The target is the molybdenum cofactor biosynthesis protein MoaE from the SAR202 cluster.

Target sequence: MGNPRIIITTEPLDTDSVTKLVKSTGNGSVVTFEGTTRDETNGRKVLRLEYEAYPEMAEKTFQQIFDEVWGRWELDNVAVAHRIGRLELGETSLLVAVAAPHRAEAFSITMYVVERIKEIVPIWKKEFFEDGSVWVGNAGSTPQNQTT

Starting nanobody, numbered sequentially along the chain: DVQLVESGGGLVNPGGSLRLSCAASGRSLSDLSTGWFRQAPGKEREFVVAIGYNDSTVDAVSLEGRFTISRDNAKNTVYLQINSLRPEDTAVYYCASRPFRRGLSLEDESYYDYWGQGTLVTVSS

The two are predicted to dock like this:
Amino acid sequence: MGNPRIIITTEPLDTDSVTKLVKSTGNGSVVTFEGTTRDETNGRKVLRLEYEAYPEMAEKTFQQIFDEVWGRWELDNVAVAHRIGRLELGETSLLVAVAAPHRAEAFSITMYVVERIKEIVPIWKKEFFEDGSVWVGNAGSTPQNQTT
Amino acid sequence: DVQLVESGGGLVNPGGSLRLSCAASGRSLSDLSTGWFRQAPGKEREFVVAIGYNDSTVDAVSLEGRFTISRDNAKNTVYLQINSLRPEDTAVYYCASRPFRRGLSLEDESYYDYWGQGTLVTVSS
Repeated sequence: MGNPRIIITTEPLDTDSVTKLVKSTGNGSVVTFEGTTRDETNGRKVLRLEYEAYPEMAEKTFQQIFDEVWGRWELDNVAVAHRIGRLELGETSLLVAVAAPHRAEAFSITMYVVERIKEIVPIWKKEFFEDGSVWVGNAGSTPQNQTT
Repeated sequence: DVQLVESGGGLVNPGGSLRLSCAASGRSLSDLSTGWFRQAPGKEREFVVAIGYNDSTVDAVSLEGRFTISRDNAKNTVYLQINSLRPEDTAVYYCASRPFRRGLSLEDESYYDYWGQGTLVTVSS
């Protein structure tokens, strides 16, 4: 059985349902982050995006991030949802929800989780550009200046 | 009330190892989260490593894993193992403890209620 606070799905993400996974009466704040798809990368118009994952490895890596949060903050009120497959522009690809006793910790933990996802979670994205070209990269990355 | 007493400090050569002890009285360390902090001359006190209520540990990334924390509940004592000592590790090392409080960072010294007096570690240059 997988962790119910880790969701990898082809269906549109539901912000309210993910946020509800972390709420408790012992926590006075909740932060929910949405990562949405943009219509432009490096001045080039993006027509559509696709996300791909190895689900078992992605779940394991999300769990590693949750274990890091527990080790540092002794908090388990964290949830993540990542959509895979084809997304239209402006759709939500990533949700992160964190509940904590106070707002400072809720924001700090949310930023930590988002940054760690970008660093280690094996979810890929493809950006399909108007000129017919395709860029492939890690879900949390953007094209950067190239060196050869 | 909780009292913490550090021991094991002293002069060591670079590259050496040292184990510090933090003995507690008044309350069981098994019911607390415990951390080590250090303050070098002229610098602000900084986080080193902590062990949480459930024996999970967290260390300062800048210290490159050279600092390990452990707990012996039978002796009500927490240990700090310092390996590959460098001159910049010269500091007063403090043991600190706090009740379990979810969401409060173990790295933030302001969340610790009980503090020891400190023990000096000097690494020769």

Every structure and outcome here comes from computation, and nothing has been measured.

The first candidate carries F100L in the nanobody's CDR3. The starting design has no reliable placement on the target, so F100 has no contacts to describe. The candidate is predicted to bind better and becomes the best design so far. L100 rests against E74, in a loop of the target. Leucine is smaller and more pliable than phenylalanine, and may fit where the rigid ring does not.

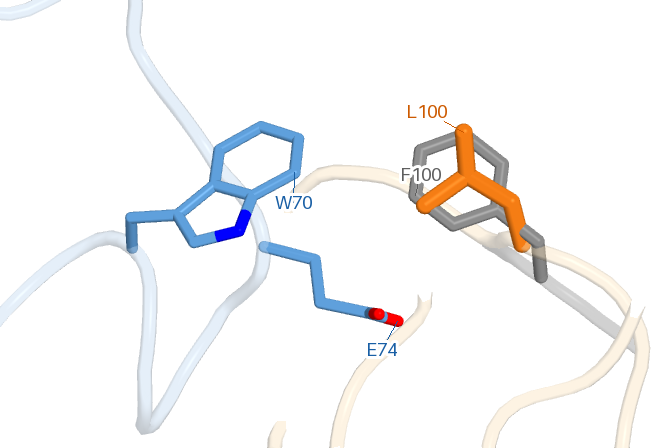
F100L near the target's W70 and E74, with the old side chain in gray, the new one in orange and target residues in blue. Here and below, any dashes link polar atoms that lie close in one sampled model; the text follows the consensus of the predictions, so the two can differ.

G52K/L104F changes a CDR2 glycine that grazes the target's E74 and a CDR3 leucine that lies against the target's E105. Predicted binding is far worse than for the best design so far, and the nanobody loses its defined position. Lysine could in principle pair with E74, but there may be no room for it. Both substitutions add bulk, and this candidate cannot separate their effects.

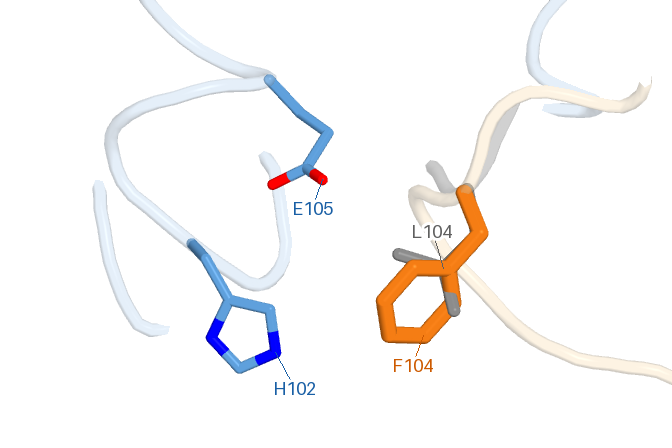
L104F overlaid on the earlier design's pose, beside the target's H102 and E105.

L100P/E107P replaces two CDR3 residues: the leucine against the target's E74, and a glutamate that lies along the target's R72 and forms a salt bridge with it. The candidate is predicted to bind far worse. No dependable complex emerges. Proline cannot supply the charge pair, and two prolines may also force the loop out of shape.

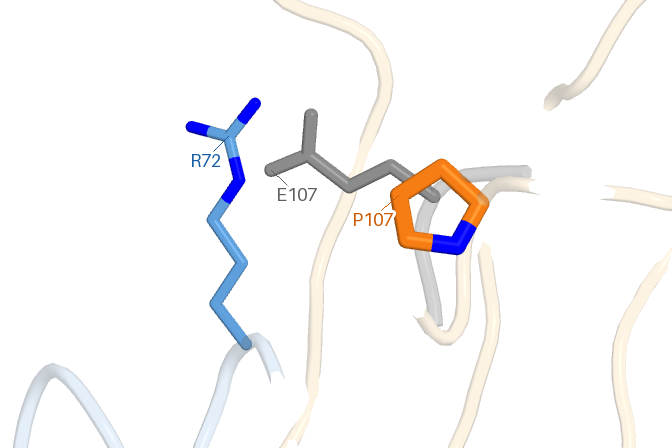
E107P beside the target's R72.

S56M alters a CDR2 serine that hydrogen-bonds to W70, in a helix of the target. This candidate is predicted to bind worse, and its placement becomes uncertain. Methionine is longer and has no hydroxyl, so the position probably suits a small polar side chain.

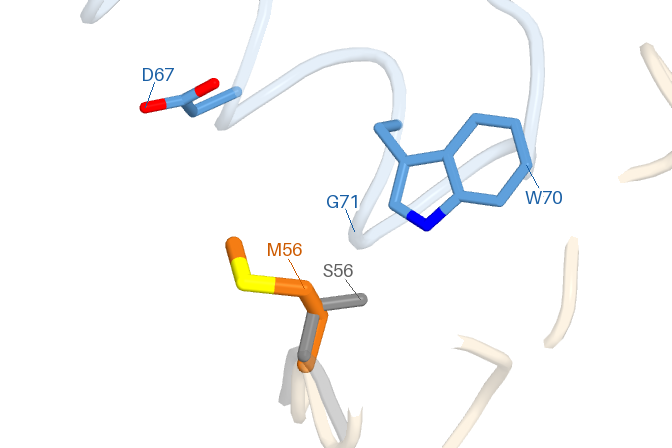
S56M near the target's D67, W70 and G71.

In S33T/L104G, the original CDR1 serine hydrogen-bonds to the target's E74, and the original leucine touches the target's E105. The prediction is for far worse binding, with no settled arrangement of the two proteins. Threonine keeps a hydroxyl but adds a methyl group that could disturb its aim, while glycine gives up the leucine's contact surface and loosens CDR3. Either could be responsible.

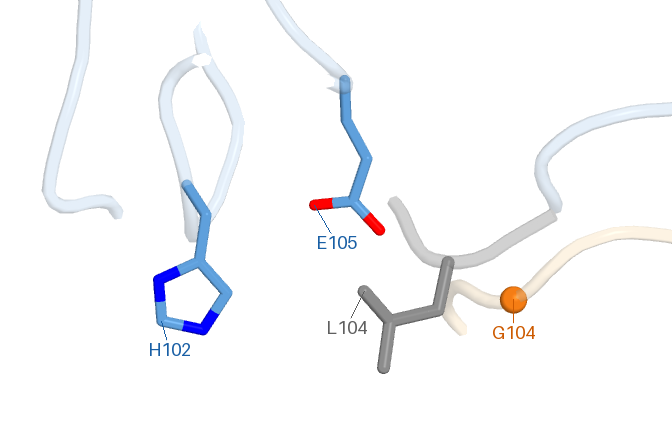
L104G beside the target's H102 and E105.

L100V/Y111F changes the leucine next to the target's E74 and a CDR3 tyrosine that hydrogen-bonds to the target's E105. Although both substitutions are chemically mild, the candidate is predicted to bind far worse and cannot be placed with confidence. Valine may be too short to do the leucine's job, and phenylalanine lacks the tyrosine's hydroxyl.

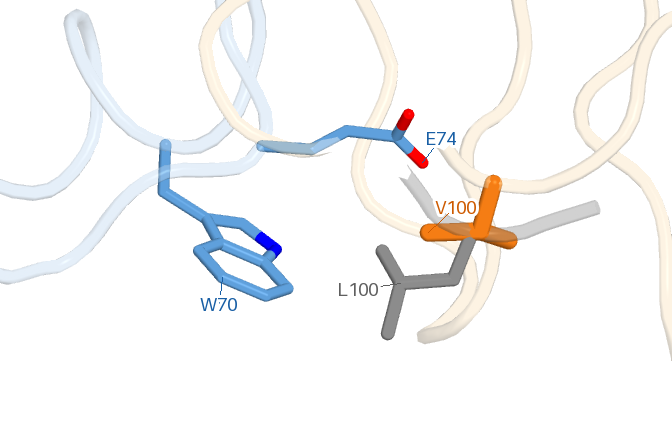
L100V near the target's W70 and E74.

L106V shortens a CDR3 leucine that leans on the target's E74 and makes a backbone-to-backbone hydrogen bond with the target's R72. Predicted binding is about the same, and the best design so far keeps its place. V106 retains both interactions and also lies against R72, while the nanobody's Y53 loses a backbone hydrogen bond to E74. The gain and loss may cancel, and the bond between backbones evidently does not require leucine.

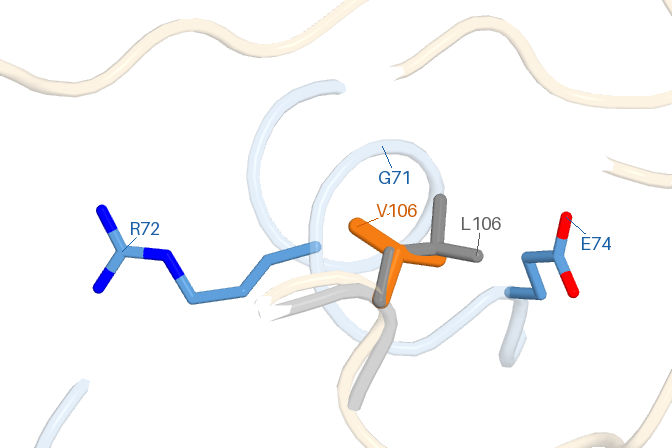
L106V among the target's G71, R72 and E74.

Y53H/L100N replaces that CDR2 tyrosine, with its backbone hydrogen bond to the target's E74, and the leucine that rests on the same glutamate. This pair is predicted to bind far worse, leaving no clear binding mode. A backbone bond need not depend on the side chain, so the cause may be the loss of the larger ring at 53, of nonpolar surface at 100, or both.

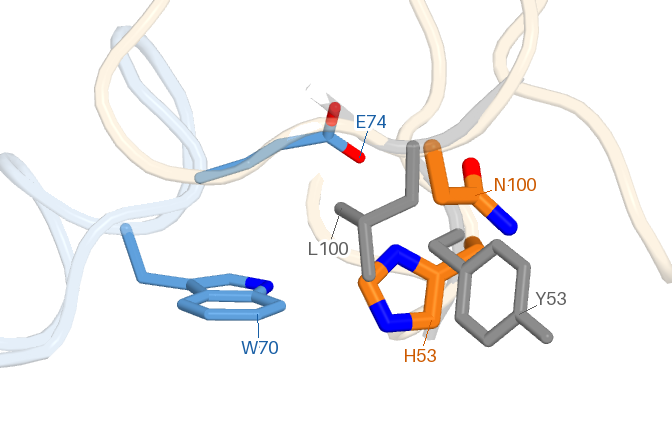
Y53H/L100N overlaid on the earlier design's pose, near the target's W70 and E74.

N54G/L104F changes a CDR2 asparagine that touches and hydrogen-bonds to the target's W70, along with the leucine beside the target's E105. The candidate is predicted to bind better, and both substitutions are carried forward. G54 has no steady contact with the target. F104 spreads across the target's P101, H102 and E105, and its backbone hydrogen-bonds to that of W73. Proline and histidine rings are good partners for an aromatic side chain, though the glycine may also help by relaxing CDR2. In hindsight, G52K/L104F probably suffered from its lysine, unless F104 needs G54 alongside it.

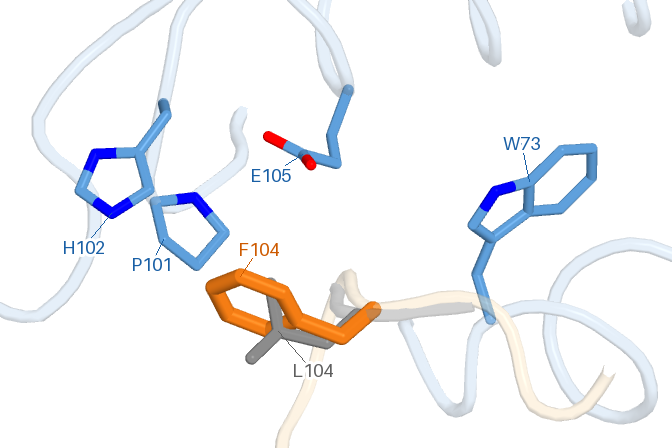
L104F with the target's W73, P101, H102 and E105.

R101H/F104K exchanges a CDR3 arginine that only brushes the target's W73 and E74, together with the newly installed phenylalanine. It is predicted to bind worse than the best design so far. H101 stays as marginal as the arginine. K104 lies against the target's E105 and forms a salt bridge with it, but the contacts with P101 and H102 and the backbone bond to W73 are gone. An exposed charge pair seems a poor trade for the ring's broad contact, although the histidine may share the blame.

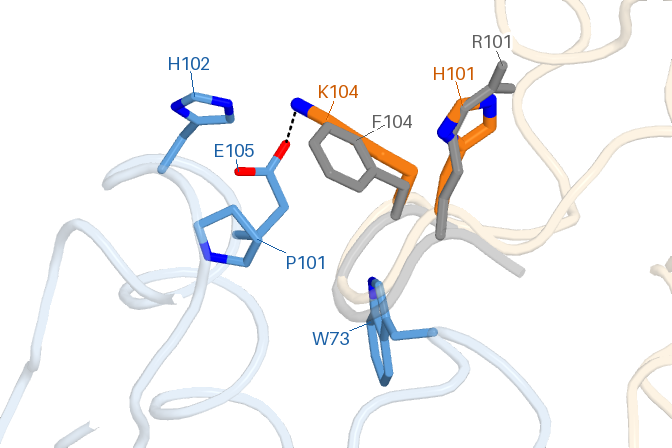
R101H/F104K near the target's W73, P101, H102 and E105.

F104D changes only the phenylalanine, which covers the target's P101, H102 and E105 and bonds through its backbone to W73. Binding is predicted to be far worse, and the complex is no longer well defined. Aspartate removes the ring and would bring a negative charge close to E105. With no second substitution involved, this ties the loss to position 104, probably through both lost surface and repulsion.

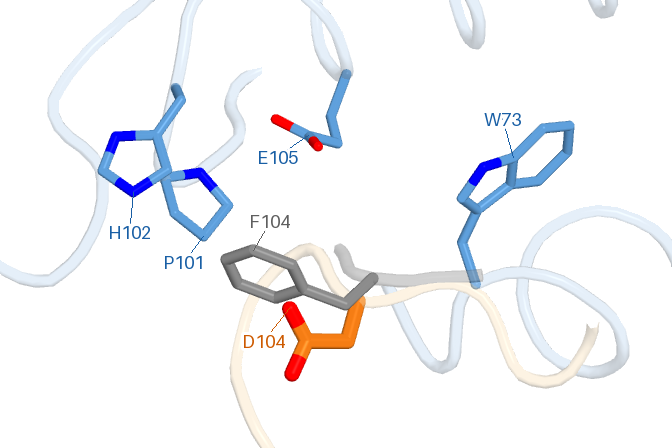
F104D overlaid on the earlier design's pose, with the target's W73, P101, H102 and E105.

V58W/R101K replaces a CDR2 valine that sits against the target's G71 and the arginine that skims the target's W73 and E74. The candidate is predicted to bind better and takes over as the best design so far. W58 still meets G71 and now reaches the target's E68, R72 and Y112 as well, while K101 remains peripheral. A glycine in a helix leaves an open patch that a flat indole can cover. The contacts thus point to the tryptophan, but the two substitutions are not tested apart.

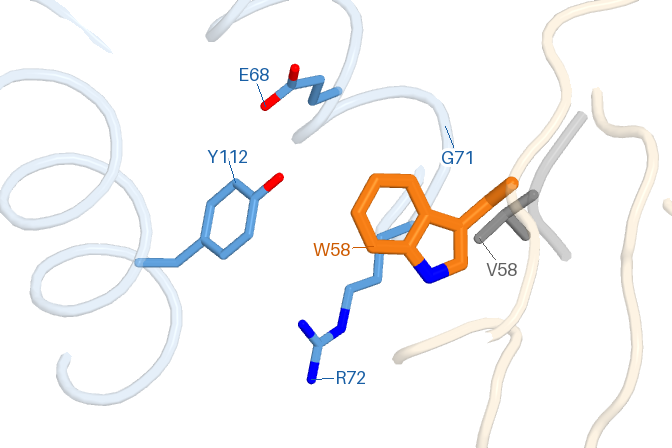
V58W against the target's E68, G71, R72 and Y112.

F104S/S105N changes the phenylalanine over the target's P101, H102 and E105 and the neighboring CDR3 serine, which has only fleeting contact with the target's R72 and W73. This candidate is predicted to bind far worse. S104 merely grazes R72 and W73, while N105 hydrogen-bonds to R72 and lies against W73. Elsewhere in the nanobody, Y111 regains a hydrogen bond to E105 and Y53 loses a backbone bond to W70. The new polar contacts apparently fail to make up for what is lost, most conspicuously the aromatic ring.

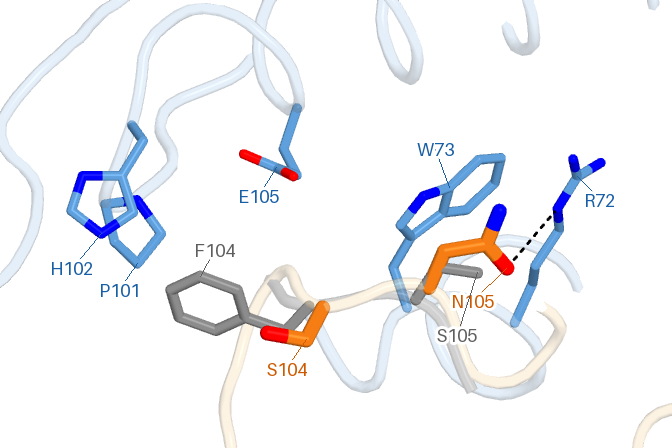
F104S/S105N with the target's R72, W73, P101, H102 and E105.

L100Q/S105R replaces the leucine on the target's E74 and the serine at the edge of the target's R72 and W73. The pair is predicted to bind far worse, and no reliable placement is found. Glutamine makes position 100 polar, and an arginine at 105 could crowd or repel R72. Every replacement of L100 so far has come with a second substitution, so the case for leucine over these alternatives is consistent but indirect.

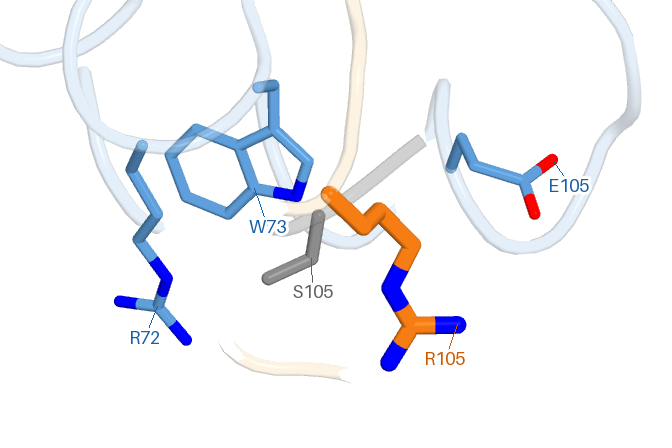
S105R overlaid on the earlier design's pose, near the target's R72, W73 and E105.

G103V/L106R alters two CDR3 residues that hydrogen-bond backbone to backbone with the target, G103 with W73 and L106 with R72; the leucine also touches E74. Predicted binding is far worse, with the nanobody's position unresolved. Such bonds need the chains to approach closely. A branched valine may prevent that, as may a long, charged arginine next to the target's own R72.

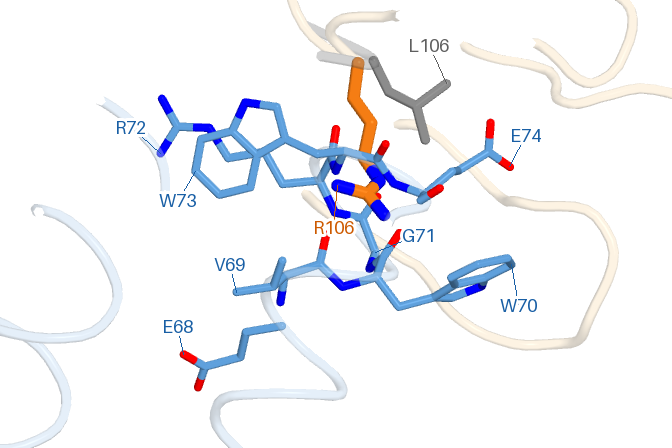
L106R overlaid on the earlier design's pose, beside the target's stretch from E68 to E74.

G52F/G103Y puts aromatic rings in place of the CDR2 glycine just within reach of the target's E74 and the CDR3 glycine bonded to the backbone of the target's W73. The candidate is predicted to bind far worse and has no convincing bound arrangement. As in the earlier changes to these glycines, the likely problem is lack of space or a backbone shape that only glycine adopts easily, though neither position is tested alone.

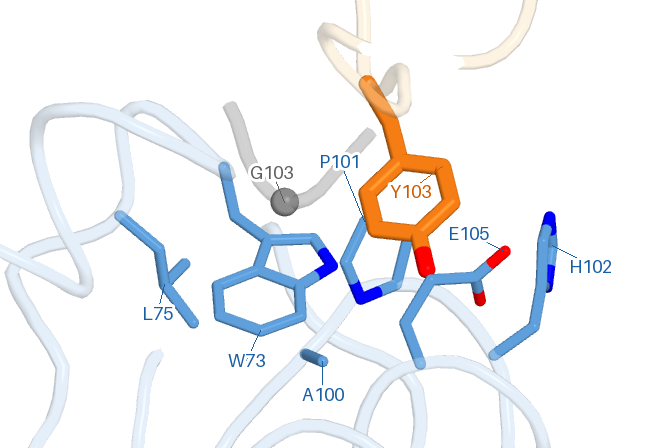
G103Y overlaid on the earlier design's pose, among the target's W73, L75, A100, P101, H102 and E105.

T57P changes a CDR2 threonine that makes only glancing contact with the target's G71. It is predicted to bind far worse, and the placement is lost. So small a contact does not explain the result. Proline restricts the backbone and removes its amide hydrogen, which may displace the nanobody's adjacent S56 and W58.

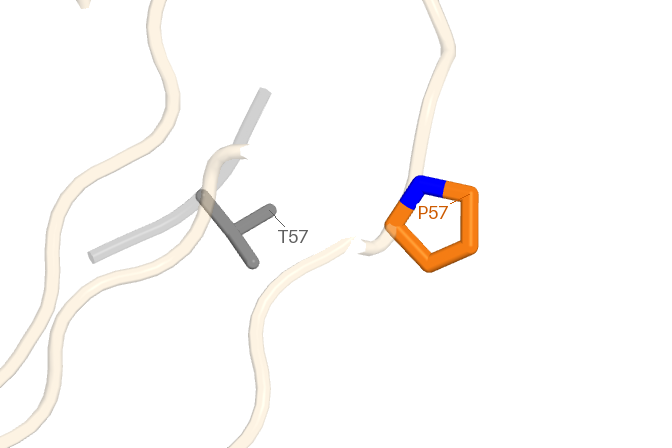
T57P overlaid on the earlier design's pose, with no target residue close enough to be drawn.

K101L/L106I replaces the lysine on the fringe of the target's W73 and E74, and the leucine that touches E74 and bonds to the backbone of the target's R72. The prediction is far worse binding, without a trustworthy complex. The earlier contacts offer no clear cause. Valine, branched like isoleucine, was tolerated at 106 in an earlier design, which casts some suspicion on losing the positive charge at 101 near E74. Isoleucine's extra bulk over valine could also matter.

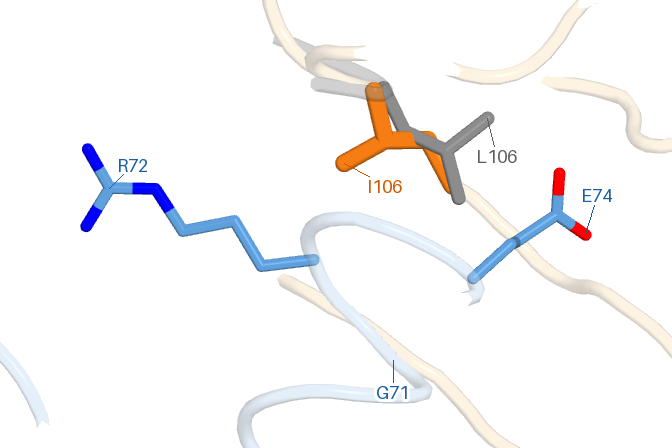
L106I overlaid on the earlier design's pose, beside the target's G71, R72 and E74.

The best design overall is N54G/V58W/F100L/R101K/L104F. It is predicted to bind far better than the starting nanobody, with moderate confidence in the modelled interface.

Final sequence: DVQLVESGGGLVNPGGSLRLSCAASGRSLSDLSTGWFRQAPGKEREFVVAIGYGDSTWDAVSLEGRFTISRDNAKNTVYLQINSLRPEDTAVYYCASRPLKRGFSLEDESYYDYWGQGTLVTVSS

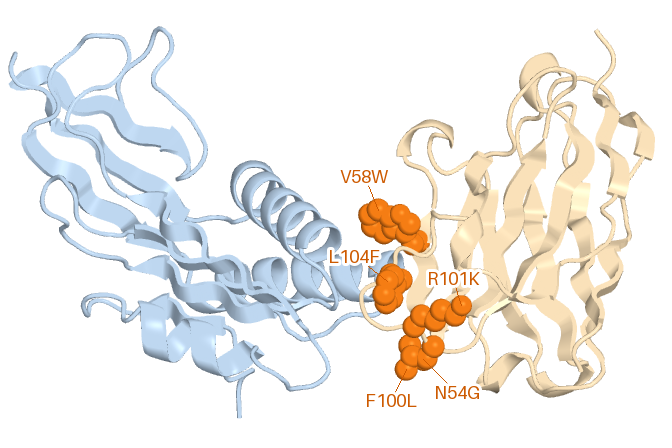
The whole final complex, with the target in pale blue, the nanobody in pale orange and the side chains that differ from the start as orange spheres.

The predictions favor a binder that grips the target from W70 to D76, at the end of a helix and in the loop that follows. The target's E74 is the hub: it takes a hydrogen bond from the nanobody's S33, a backbone hydrogen bond from Y53 and a salt bridge from R98, while L100 and L106 provide nonpolar contact. The target's W70 hydrogen-bonds with S56, makes a backbone hydrogen bond with Y53 and lies against R102. Opposite charges pair the nanobody's R102 with the target's D76, and its E107 with the target's R72. The backbones of G103 and L106 bond to those of the target's W73 and R72.

Around this core, the favored designs place aromatic side chains on two patches: tryptophan at 58 over the target's E68, G71, R72 and Y112, and phenylalanine at 104 over its P101, H102 and E105. They keep a small hydroxyl side chain at 56, leucine at 100 and leucine or perhaps valine at 106. The clearest things to avoid, each shown by a single substitution, are aspartate at 104, proline at 57 and methionine at 56. Paired substitutions argue more tentatively against replacing the glycines at 52 and 103, removing the positive charge at 101, or trading the ring at 104 for a small or polar side chain, even when new hydrogen bonds or a salt bridge appear in return.